# A nanobody meets a DUF1858 protein

The target is a DUF1858 domain-containing protein, and the sequence here may cover only one domain of it. The site combines helical surface with a neighbouring loop, and the binder is a 116-residue nanobody.

Target sequence: MKISKDMTIGEVVRNHPECVEVLFNFGLGCVGCPSAQAETIEEACSVHGMDVNELVEALNKEAK

Starting nanobody: QVQLQESGGGLVQPGGSLRLSCAASGDISKFLSHGWYRQSPGKQRELVATIYSVGITEHVYSVKGRFTISRENAKNAWYLQMNSLKPEDTGVYYCHAMDYALEDSWGQGTQVTVSS

The predicted pose of the binder on its target:
Amino acid sequence: MKISKDMTIGEVVRNHPECVEVLFNFGLGCVGCPSAQAETIEEACSVHGMDVNELVEALNKEAK
Amino acid sequence: QVQLQESGGGLVQPGGSLRLSCAASGDISKFLSHGWYRQSPGKQRELVATIYSVGITEHVYSVKGRFTISRENAKNAWYLQMNSLKPEDTGVYYCHAMDYALEDSWGQGTQVTVSS
């Protein structure tokens, strides 16, 4: 597993740019703004009403 | 390092239109986002609109329906169409790009003045 729920959105974008589209498909709209970059995947899912397990699974399926 | 240059600013009457252009010195297709910010006297620079590499756009509430961001990767350029301009839109407009390392590139700014 290359991506865990404890990684921030900023870390995902920097380390796995191929995953950016997955983030948008789940409804995360402002991936480049400072507040979004600082949230963990788990925190972002809580704020935006997304399923953390589904998002992490989708991210790891795309991650290289 | 990409260099960015704005054009298209100027003086316009309320209700008028302007189109801003940002020309980049390099390939813009490898950036996370391209955008426009503005700064009015005595205020902080604020986001106006952003277009992401995946094509999704965002506009701040105050310009929704009046401003439209667009991008032409083949020309290494992006644009801000500004319609129904108001005096409160007055300010210096900066083009902006963010790479996947989340590092910013900025233009030098172009003045937009909306006054009767």

Every structure and binding outcome here is a computed prediction, with no measurements behind it. Numbering runs sequentially along each chain rather than following an antibody scheme.

The target's helices supply Gly10, Val13, Arg14, Pro17, Val20, Glu21, Phe24 and Gln37, while its loop includes Val31, Gly32 and Cys33. The nanobody meets them with its three binding loops: CDR1 (Leu32), CDR2 (Tyr52, Val54, Ile56) and CDR3 (Met98, Tyr100, Leu102). Each design applies script-chosen replacements to the best one so far, the incumbent.

## CDR2 and CDR3 against the helices

Problem: The binder's Val54 rests against the target's Glu21 and Phe24. How should Val54 to Trp rank against the starting design?

Solution: Below it in predicted binding, so valine stays. Trp54 cannot be placed with confidence, leaving no contacts to explain the loss.

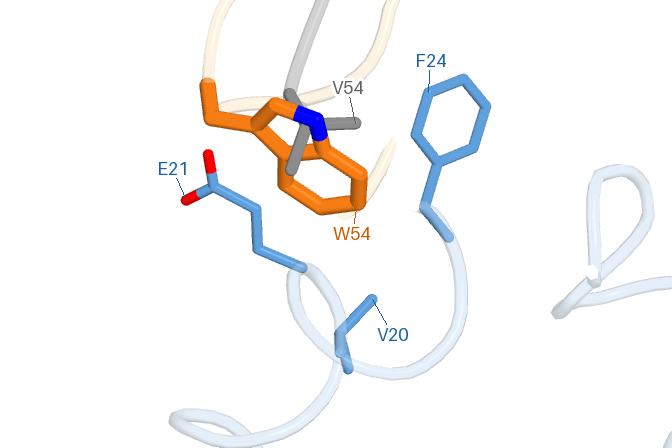
Val54 to Trp near target Val20, Glu21 and Phe24, with the old side chain gray, the new one orange and target residues blue. Dashes in these pictures mark polar contacts in a single prediction; the text counts only contacts that most of the models share.

Problem: The binder's Leu102 touches target Gly10, Val13, Arg14 and Gln37. What verdict would you give Leu102 to Tyr?

Solution: Very favourable; predicted binding rises sharply, and this becomes the incumbent. Tyr102 keeps those partners, adds target Gly32 and hydrogen-bonds to the backbone of target Val31, although binder Tyr52 loses touch with Val31. The ring probably preserves leucine's packing while the hydroxyl adds a polar anchor.

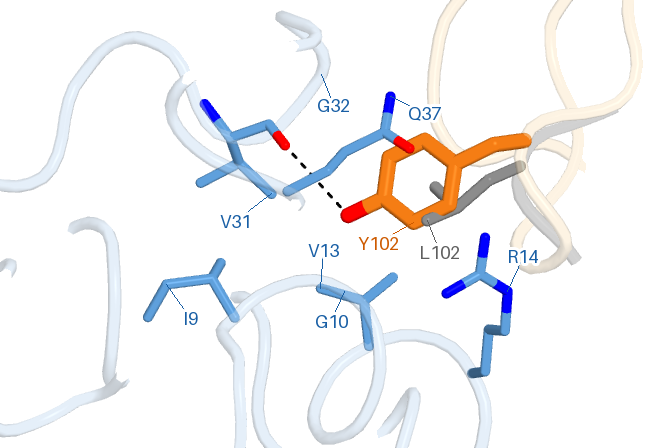
Leu102 to Tyr among target Gly10, Val13, Arg14, Val31, Gly32 and Gln37.

Problem: The binder's Tyr100 lies on target Val13, Pro17 and Val20. Would Tyr100 to Val bind better or worse than the incumbent?

Solution: Far worse, the prediction says, so tyrosine stays. No reliable bound arrangement emerges. A short, branched valine probably cannot span the nonpolar patch that the ring covers.

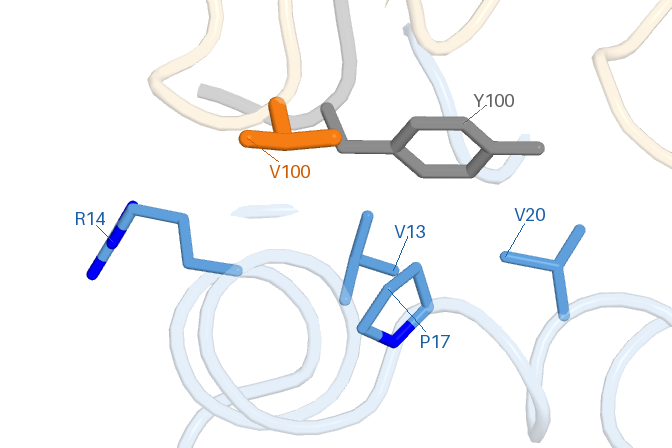
Tyr100 to Val beside target Val13, Arg14, Pro17 and Val20.

## Around the target's Val20 and Val31

Problem: The binder's Leu32 contacts target Val20. Would you estimate that Leu32 to Phe improves, impairs or maintains binding?

Solution: It likely impairs binding, as modelled, and is dropped. Phe32 reaches target Val13, Val20 and Val31, and binder Glu58 gains a hydrogen bond to the backbone of target Cys30. However, binder Tyr100 loses target Val20, and Tyr102 loses target Arg14. In this setting, the ring may gain ground at its neighbours' expense.

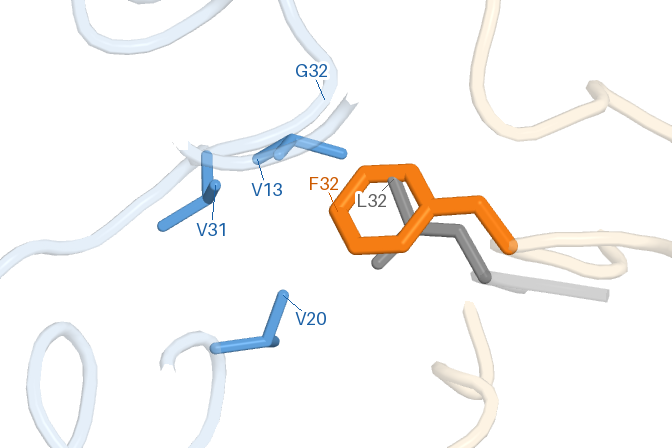
Leu32 to Phe with target Val13, Val20, Val31 and Gly32.

Problem: With Tyr102 in place, binder Val54 still touches target Glu21 and Phe24. How does Val54 to Trp alter the interaction?

Solution: The predicted interaction is enhanced, and Trp54 is carried forward. Its broad ring covers target Val20, Glu21, Phe24 and Val31. Binder Met98 and Tyr102 gain target Pro34; Tyr102 also gains Cys33 but releases Gly10 and Arg14, and binder Tyr52 leaves Phe24. The same replacement lost alongside Leu102, so Tyr102 may seat the nanobody in a way that accommodates tryptophan.

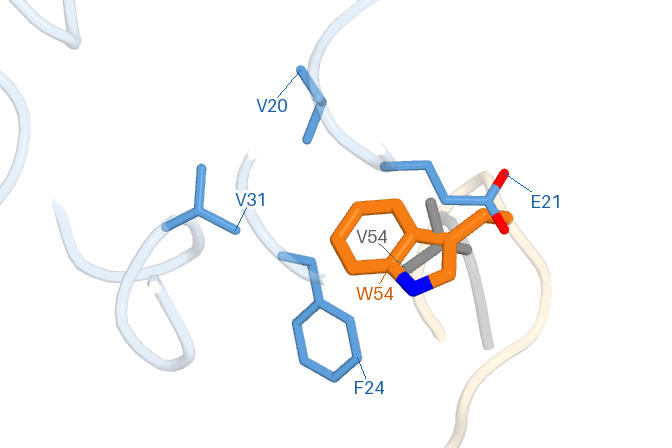
Val54 to Trp with target Val20, Glu21, Phe24 and Val31.

## CDR1, CDR3 and the target's loop

Problem: Binder Leu32 grazes target Val13, Val31 and Gly32, Ile56 rests on target Phe24, and Ala101 skims target Arg14 and Gln37. What do Leu32 to Phe, Ile56 to Val and Ala101 to Trp together do to affinity?

Solution: They reduce predicted affinity, and the incumbent stands. Phe32 firms up leucine's contacts, Val56 keeps Phe24 and Trp101 settles against Arg14. Binder Tyr52 and Glu58 also reach Phe24, while Trp54 loses target Val31. These mostly fuller contacts do not explain the decline.

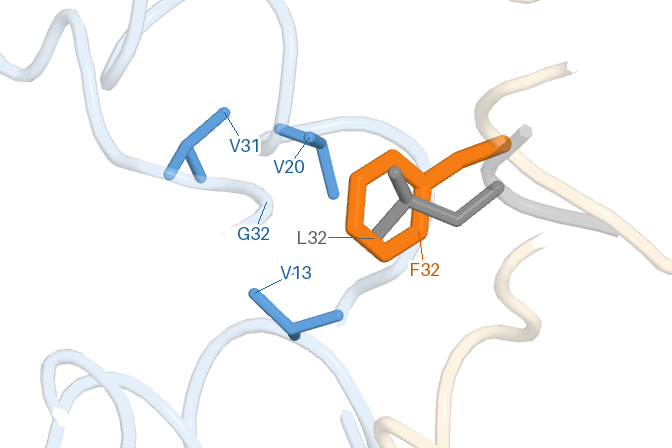
Leu32 to Phe facing target Val13, Val20, Val31 and Gly32.

Problem: Binder Trp54 covers target Val20, Glu21, Phe24 and Val31, and Met98 touches target Gly32 and Pro34. Tyr102 meets target Val13, Cys33, Pro34 and Gln37 while hydrogen-bonding to Val31. Where should a design with Trp54 to Ile, Met98 to Gln and Tyr102 to Gln rank?

Solution: Far below the incumbent in predicted binding. The nanobody shifts: Ile54 keeps Glu21 and Phe24, Gln98 only brushes Gly32 and Gln37, and Gln102 retains just Gln37. Losing two rings and the hydrogen bond is a plausible cause, though the blame cannot be divided.

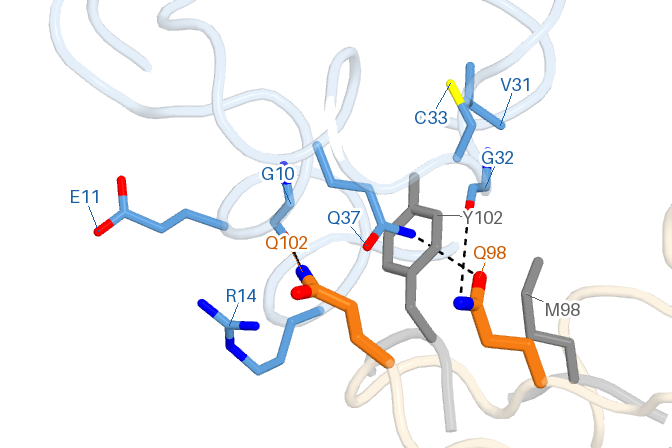
Tyr102 to Gln and Met98 to Gln near target Arg14, Val31, Gly32, Cys33 and Gln37.

Problem: Binder Leu32 lightly touches target Val13, Val31 and Gly32, Ser33 has no steady partner, and Ala101 grazes target Arg14 and Gln37. What is your verdict on Leu32 to Phe, Ser33 to Leu and Ala101 to Trp?

Solution: Favourable; predicted binding goes up, and all three join the incumbent. Phe32 nestles against target Val13, Val20, Val31 and Gly32, Leu33 just reaches Gly32, and Trp101 lies against Arg14, a common pairing of ring and arginine. Binder Tyr52 regains target Phe24, Tyr102 trades Cys33 for Gly32, Trp54 loses Val31 and Met98 loses Pro34.

The earlier design with Phe32 and Trp101 had Ser33 and Val56. Adding Leu33, keeping Ile56 or both therefore make the difference, with Leu33 perhaps shaping CDR1 indirectly.

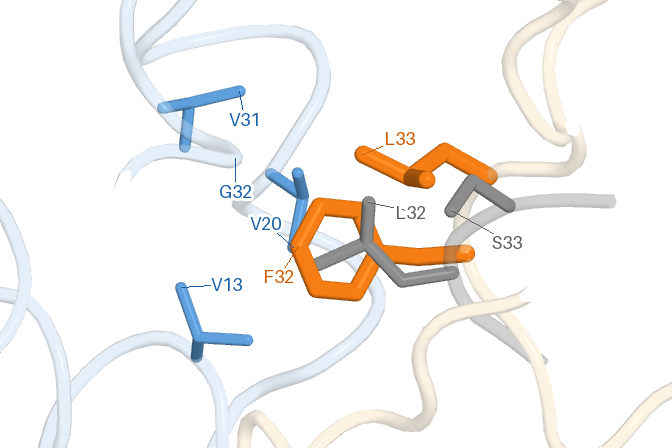
Leu32 to Phe and Ser33 to Leu beside target Val13, Val20, Val31 and Gly32.

## The surface around the target's Val13

Problem: Binder Phe32 contacts target Val13, Val20, Val31 and Gly32, and Tyr100 covers Val13, Pro17 and Val20. Tyr102 meets target Val13, Gly32 and Gln37 and hydrogen-bonds to Val31. Would a design with Phe32 to Leu, Tyr100 to His and Tyr102 to Val bind the target better or worse than the incumbent?

Solution: Far worse in the prediction, so none of the three is kept. The complex has no dependable geometry. All three side chains shrink, probably thinning the packing around Val13, and valine cannot supply tyrosine's hydrogen bond.

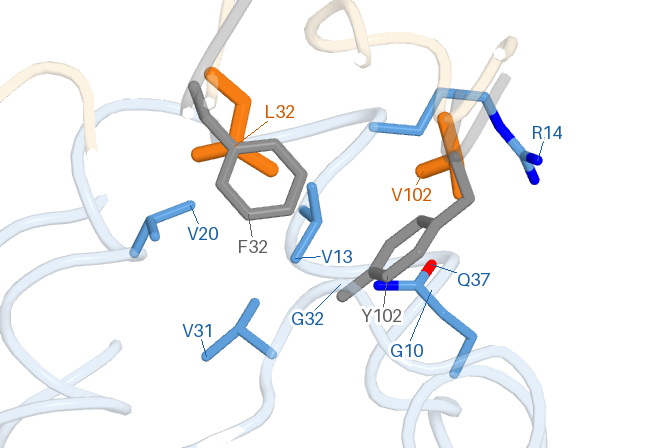
Tyr102 to Val and Phe32 to Leu with target Val13, Val20, Val31, Gly32 and Gln37.

Problem: Binder Tyr102 sits against target Val13, Gly32 and Gln37, bonded to the Val31 backbone. Is Tyr102 to Lys likely to improve, impair or maintain binding?

Solution: It is expected to impair binding severely and is discarded. The placement is uncertain, but flexible, charged lysine presumably replaces neither a flat ring nor its precisely held hydroxyl.

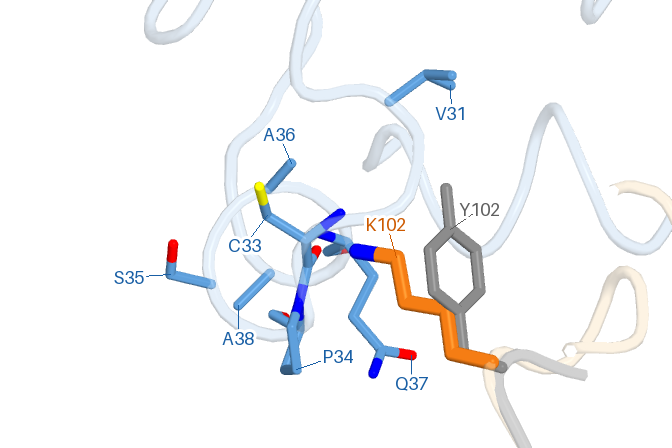
Tyr102 to Lys, laid onto the incumbent's pose, near target Val31, Cys33, Pro34 and Gln37.

Problem: Binder Phe32 touches target Val13, Val20, Val31 and Gly32, Tyr52 touches Phe24, and Tyr100 touches Val13, Pro17 and Val20. How do Phe32 to Tyr, Tyr52 to Gly and Tyr100 to Ala alter the interaction?

Solution: The computed interaction is greatly diminished, and the incumbent holds. With no trustworthy structure to inspect, the likeliest explanation is the removal of two rings, though a hydroxyl at position 32 may also sit poorly among valines.

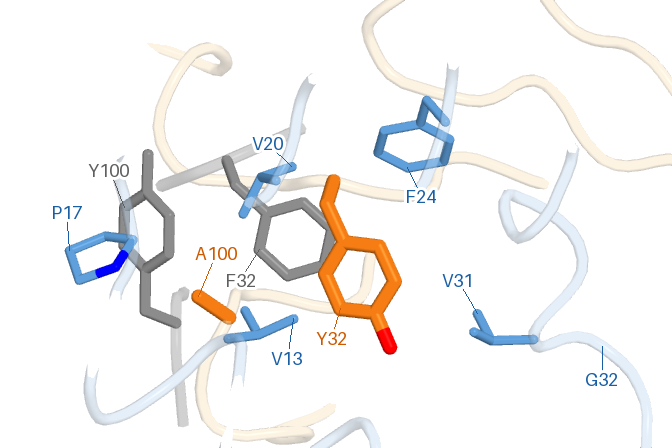
Phe32 to Tyr and Tyr100 to Ala among target Val13, Pro17, Val20 and Val31.

Problem: Binder Tyr52 and Ile56 share target Phe24, while Tyr100 covers target Val13, Pro17 and Val20. Put simply, what do Tyr52 to Met, Ile56 to Tyr and Tyr100 to Lys do to affinity?

Solution: They reduce predicted affinity steeply and are dropped. Met52 merely brushes target Val31, Tyr56 keeps Phe24, and Lys100 contacts target Val13 and Arg14. Binder Phe32 loses Val20 and Val31. Uncovering the nonpolar patch and putting a positive charge beside arginine may both contribute.

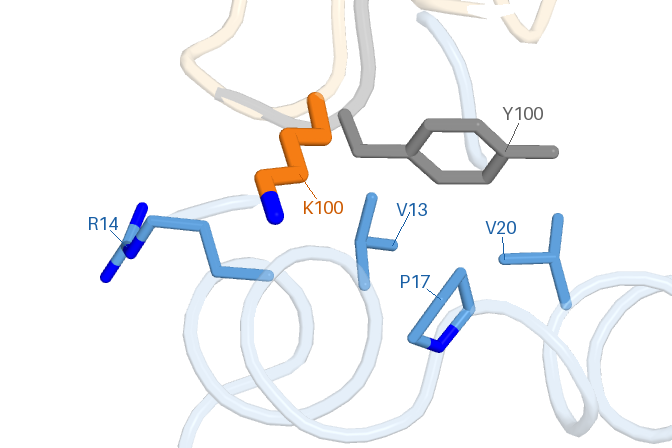
Tyr100 to Lys with target Val13, Arg14, Pro17 and Val20.

## From the target's Phe24 across to its Gln37

Problem: Binder Ile56 leans on target Phe24. How should Ile56 to Leu rank against the incumbent?

Solution: About level in predicted binding, so Ile56 stays. Leu56 also meets Phe24, suggesting that either branching pattern serves this hydrophobic contact.

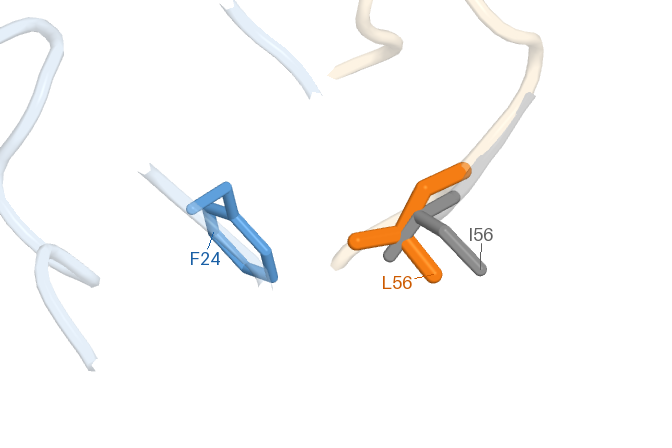
Ile56 to Leu beside target Phe24.

Problem: Binder Tyr52 also rests on target Phe24. What verdict does Tyr52 to Phe deserve?

Solution: Neutral; predicted binding is essentially flat, and Tyr52 remains. Phe52 keeps the contact with Phe24, so the hydroxyl appears to add little here.

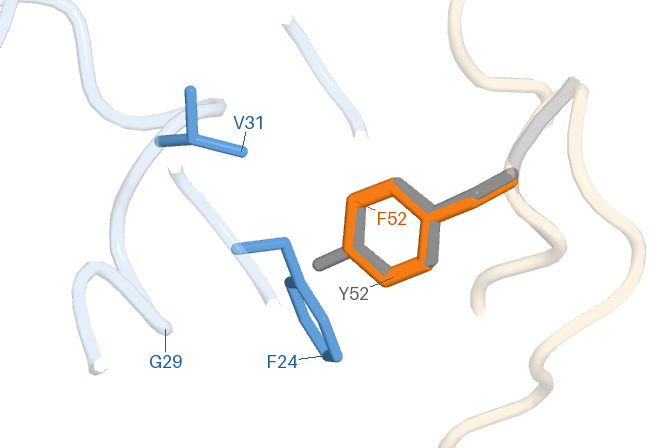
Tyr52 to Phe with target Phe24, Gly29 and Val31.

Problem: Binder Phe32 meets target Val13, Val20, Val31 and Gly32, Trp54 covers Val20, Glu21 and Phe24, and Ile56 touches Phe24. Would a design with Phe32 to Leu, Trp54 to Val and Ile56 to Val bind better or worse?

Solution: Worse than the incumbent, as modelled. Both new valines keep their predecessors' partners, but Leu32 loses Val31 and Gly32, and binder Tyr100 loses Val20. Binder Tyr52 now touches target Val31 and hydrogen-bonds to the backbone there and at Gly32. Those bonds apparently cannot offset the smaller hydrophobic side chains.

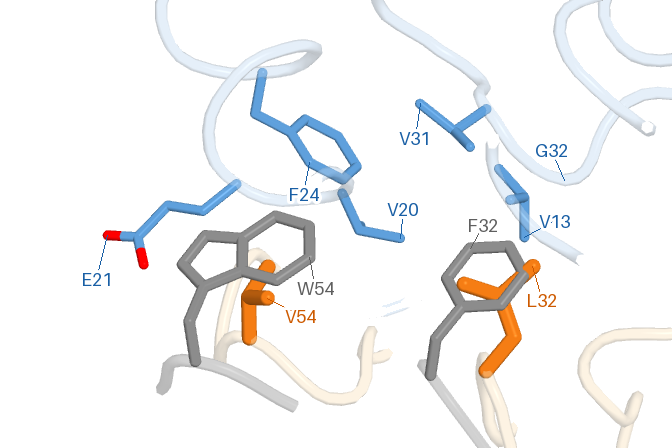
Phe32 to Leu and Trp54 to Val near target Val13, Val20, Glu21, Phe24 and Val31.

Problem: Binder Tyr102 contacts target Val13, Gly32 and Gln37 and hydrogen-bonds to the Val31 backbone. Do you expect Tyr102 to Gln to improve, impair or maintain binding?

Solution: It is predicted to impair binding heavily, so tyrosine stays. No convincing bound structure appears. Glutamine can form hydrogen bonds, but probably lacks the reach and flat surface this position calls for.

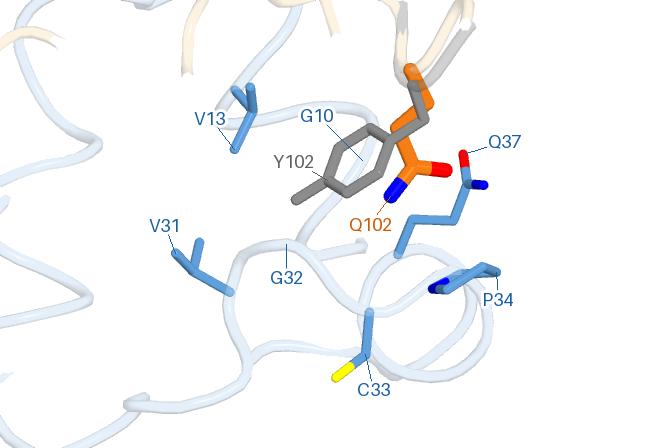
Tyr102 to Gln, laid onto the incumbent's pose, near target Val13, Val31, Gly32 and Gln37.

## The whole interface

The best design combines Leu32 to Phe, Ser33 to Leu, Val54 to Trp, Ala101 to Trp and Leu102 to Tyr. It is predicted to bind far better than the start, with a confidently modelled interface.

Final nanobody: QVQLQESGGGLVQPGGSLRLSCAASGDISKFFLHGWYRQSPGKQRELVATIYSWGITEHVYSVKGRFTISRENAKNAWYLQMNSLKPEDTGVYYCHAMDYWYEDSWGQGTQVTVSS

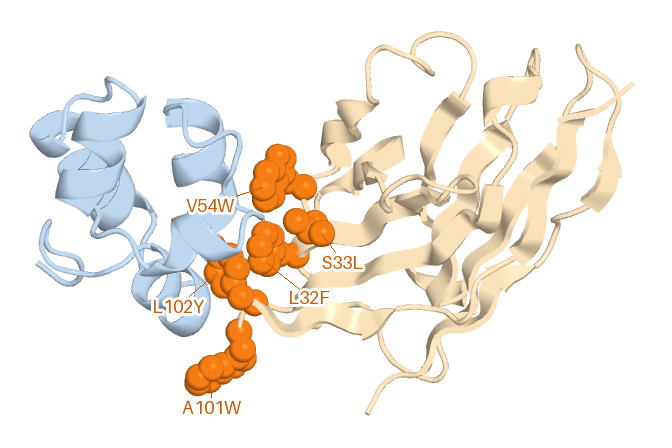
The final complex, with the target pale blue, the binder pale orange and side chains that differ from the start as orange spheres.

The predictions favour aromatic side chains spread over this largely nonpolar site. The clearest cases are binder Tyr102, which combines packing with a hydrogen bond to the target's Val31 backbone, and Tyr100, which covers target Val13, Pro17 and Val20.

Other preferences depend on context. Binder Trp54 helps once Tyr102 is present, while Phe32, Leu33 and Trp101 earn their place only as a group. Against target Phe24, the predictions accept either Tyr or Phe at binder position 52, and Ile or Leu at 56.

They disfavour giving up the tyrosines at binder positions 100 and 102 for small, charged or flexible polar side chains, and shrinking positions 32, 54 and 56 together. What they reward is keeping those two tyrosines and surrounding them with hydrophobic side chains that fit alongside one another.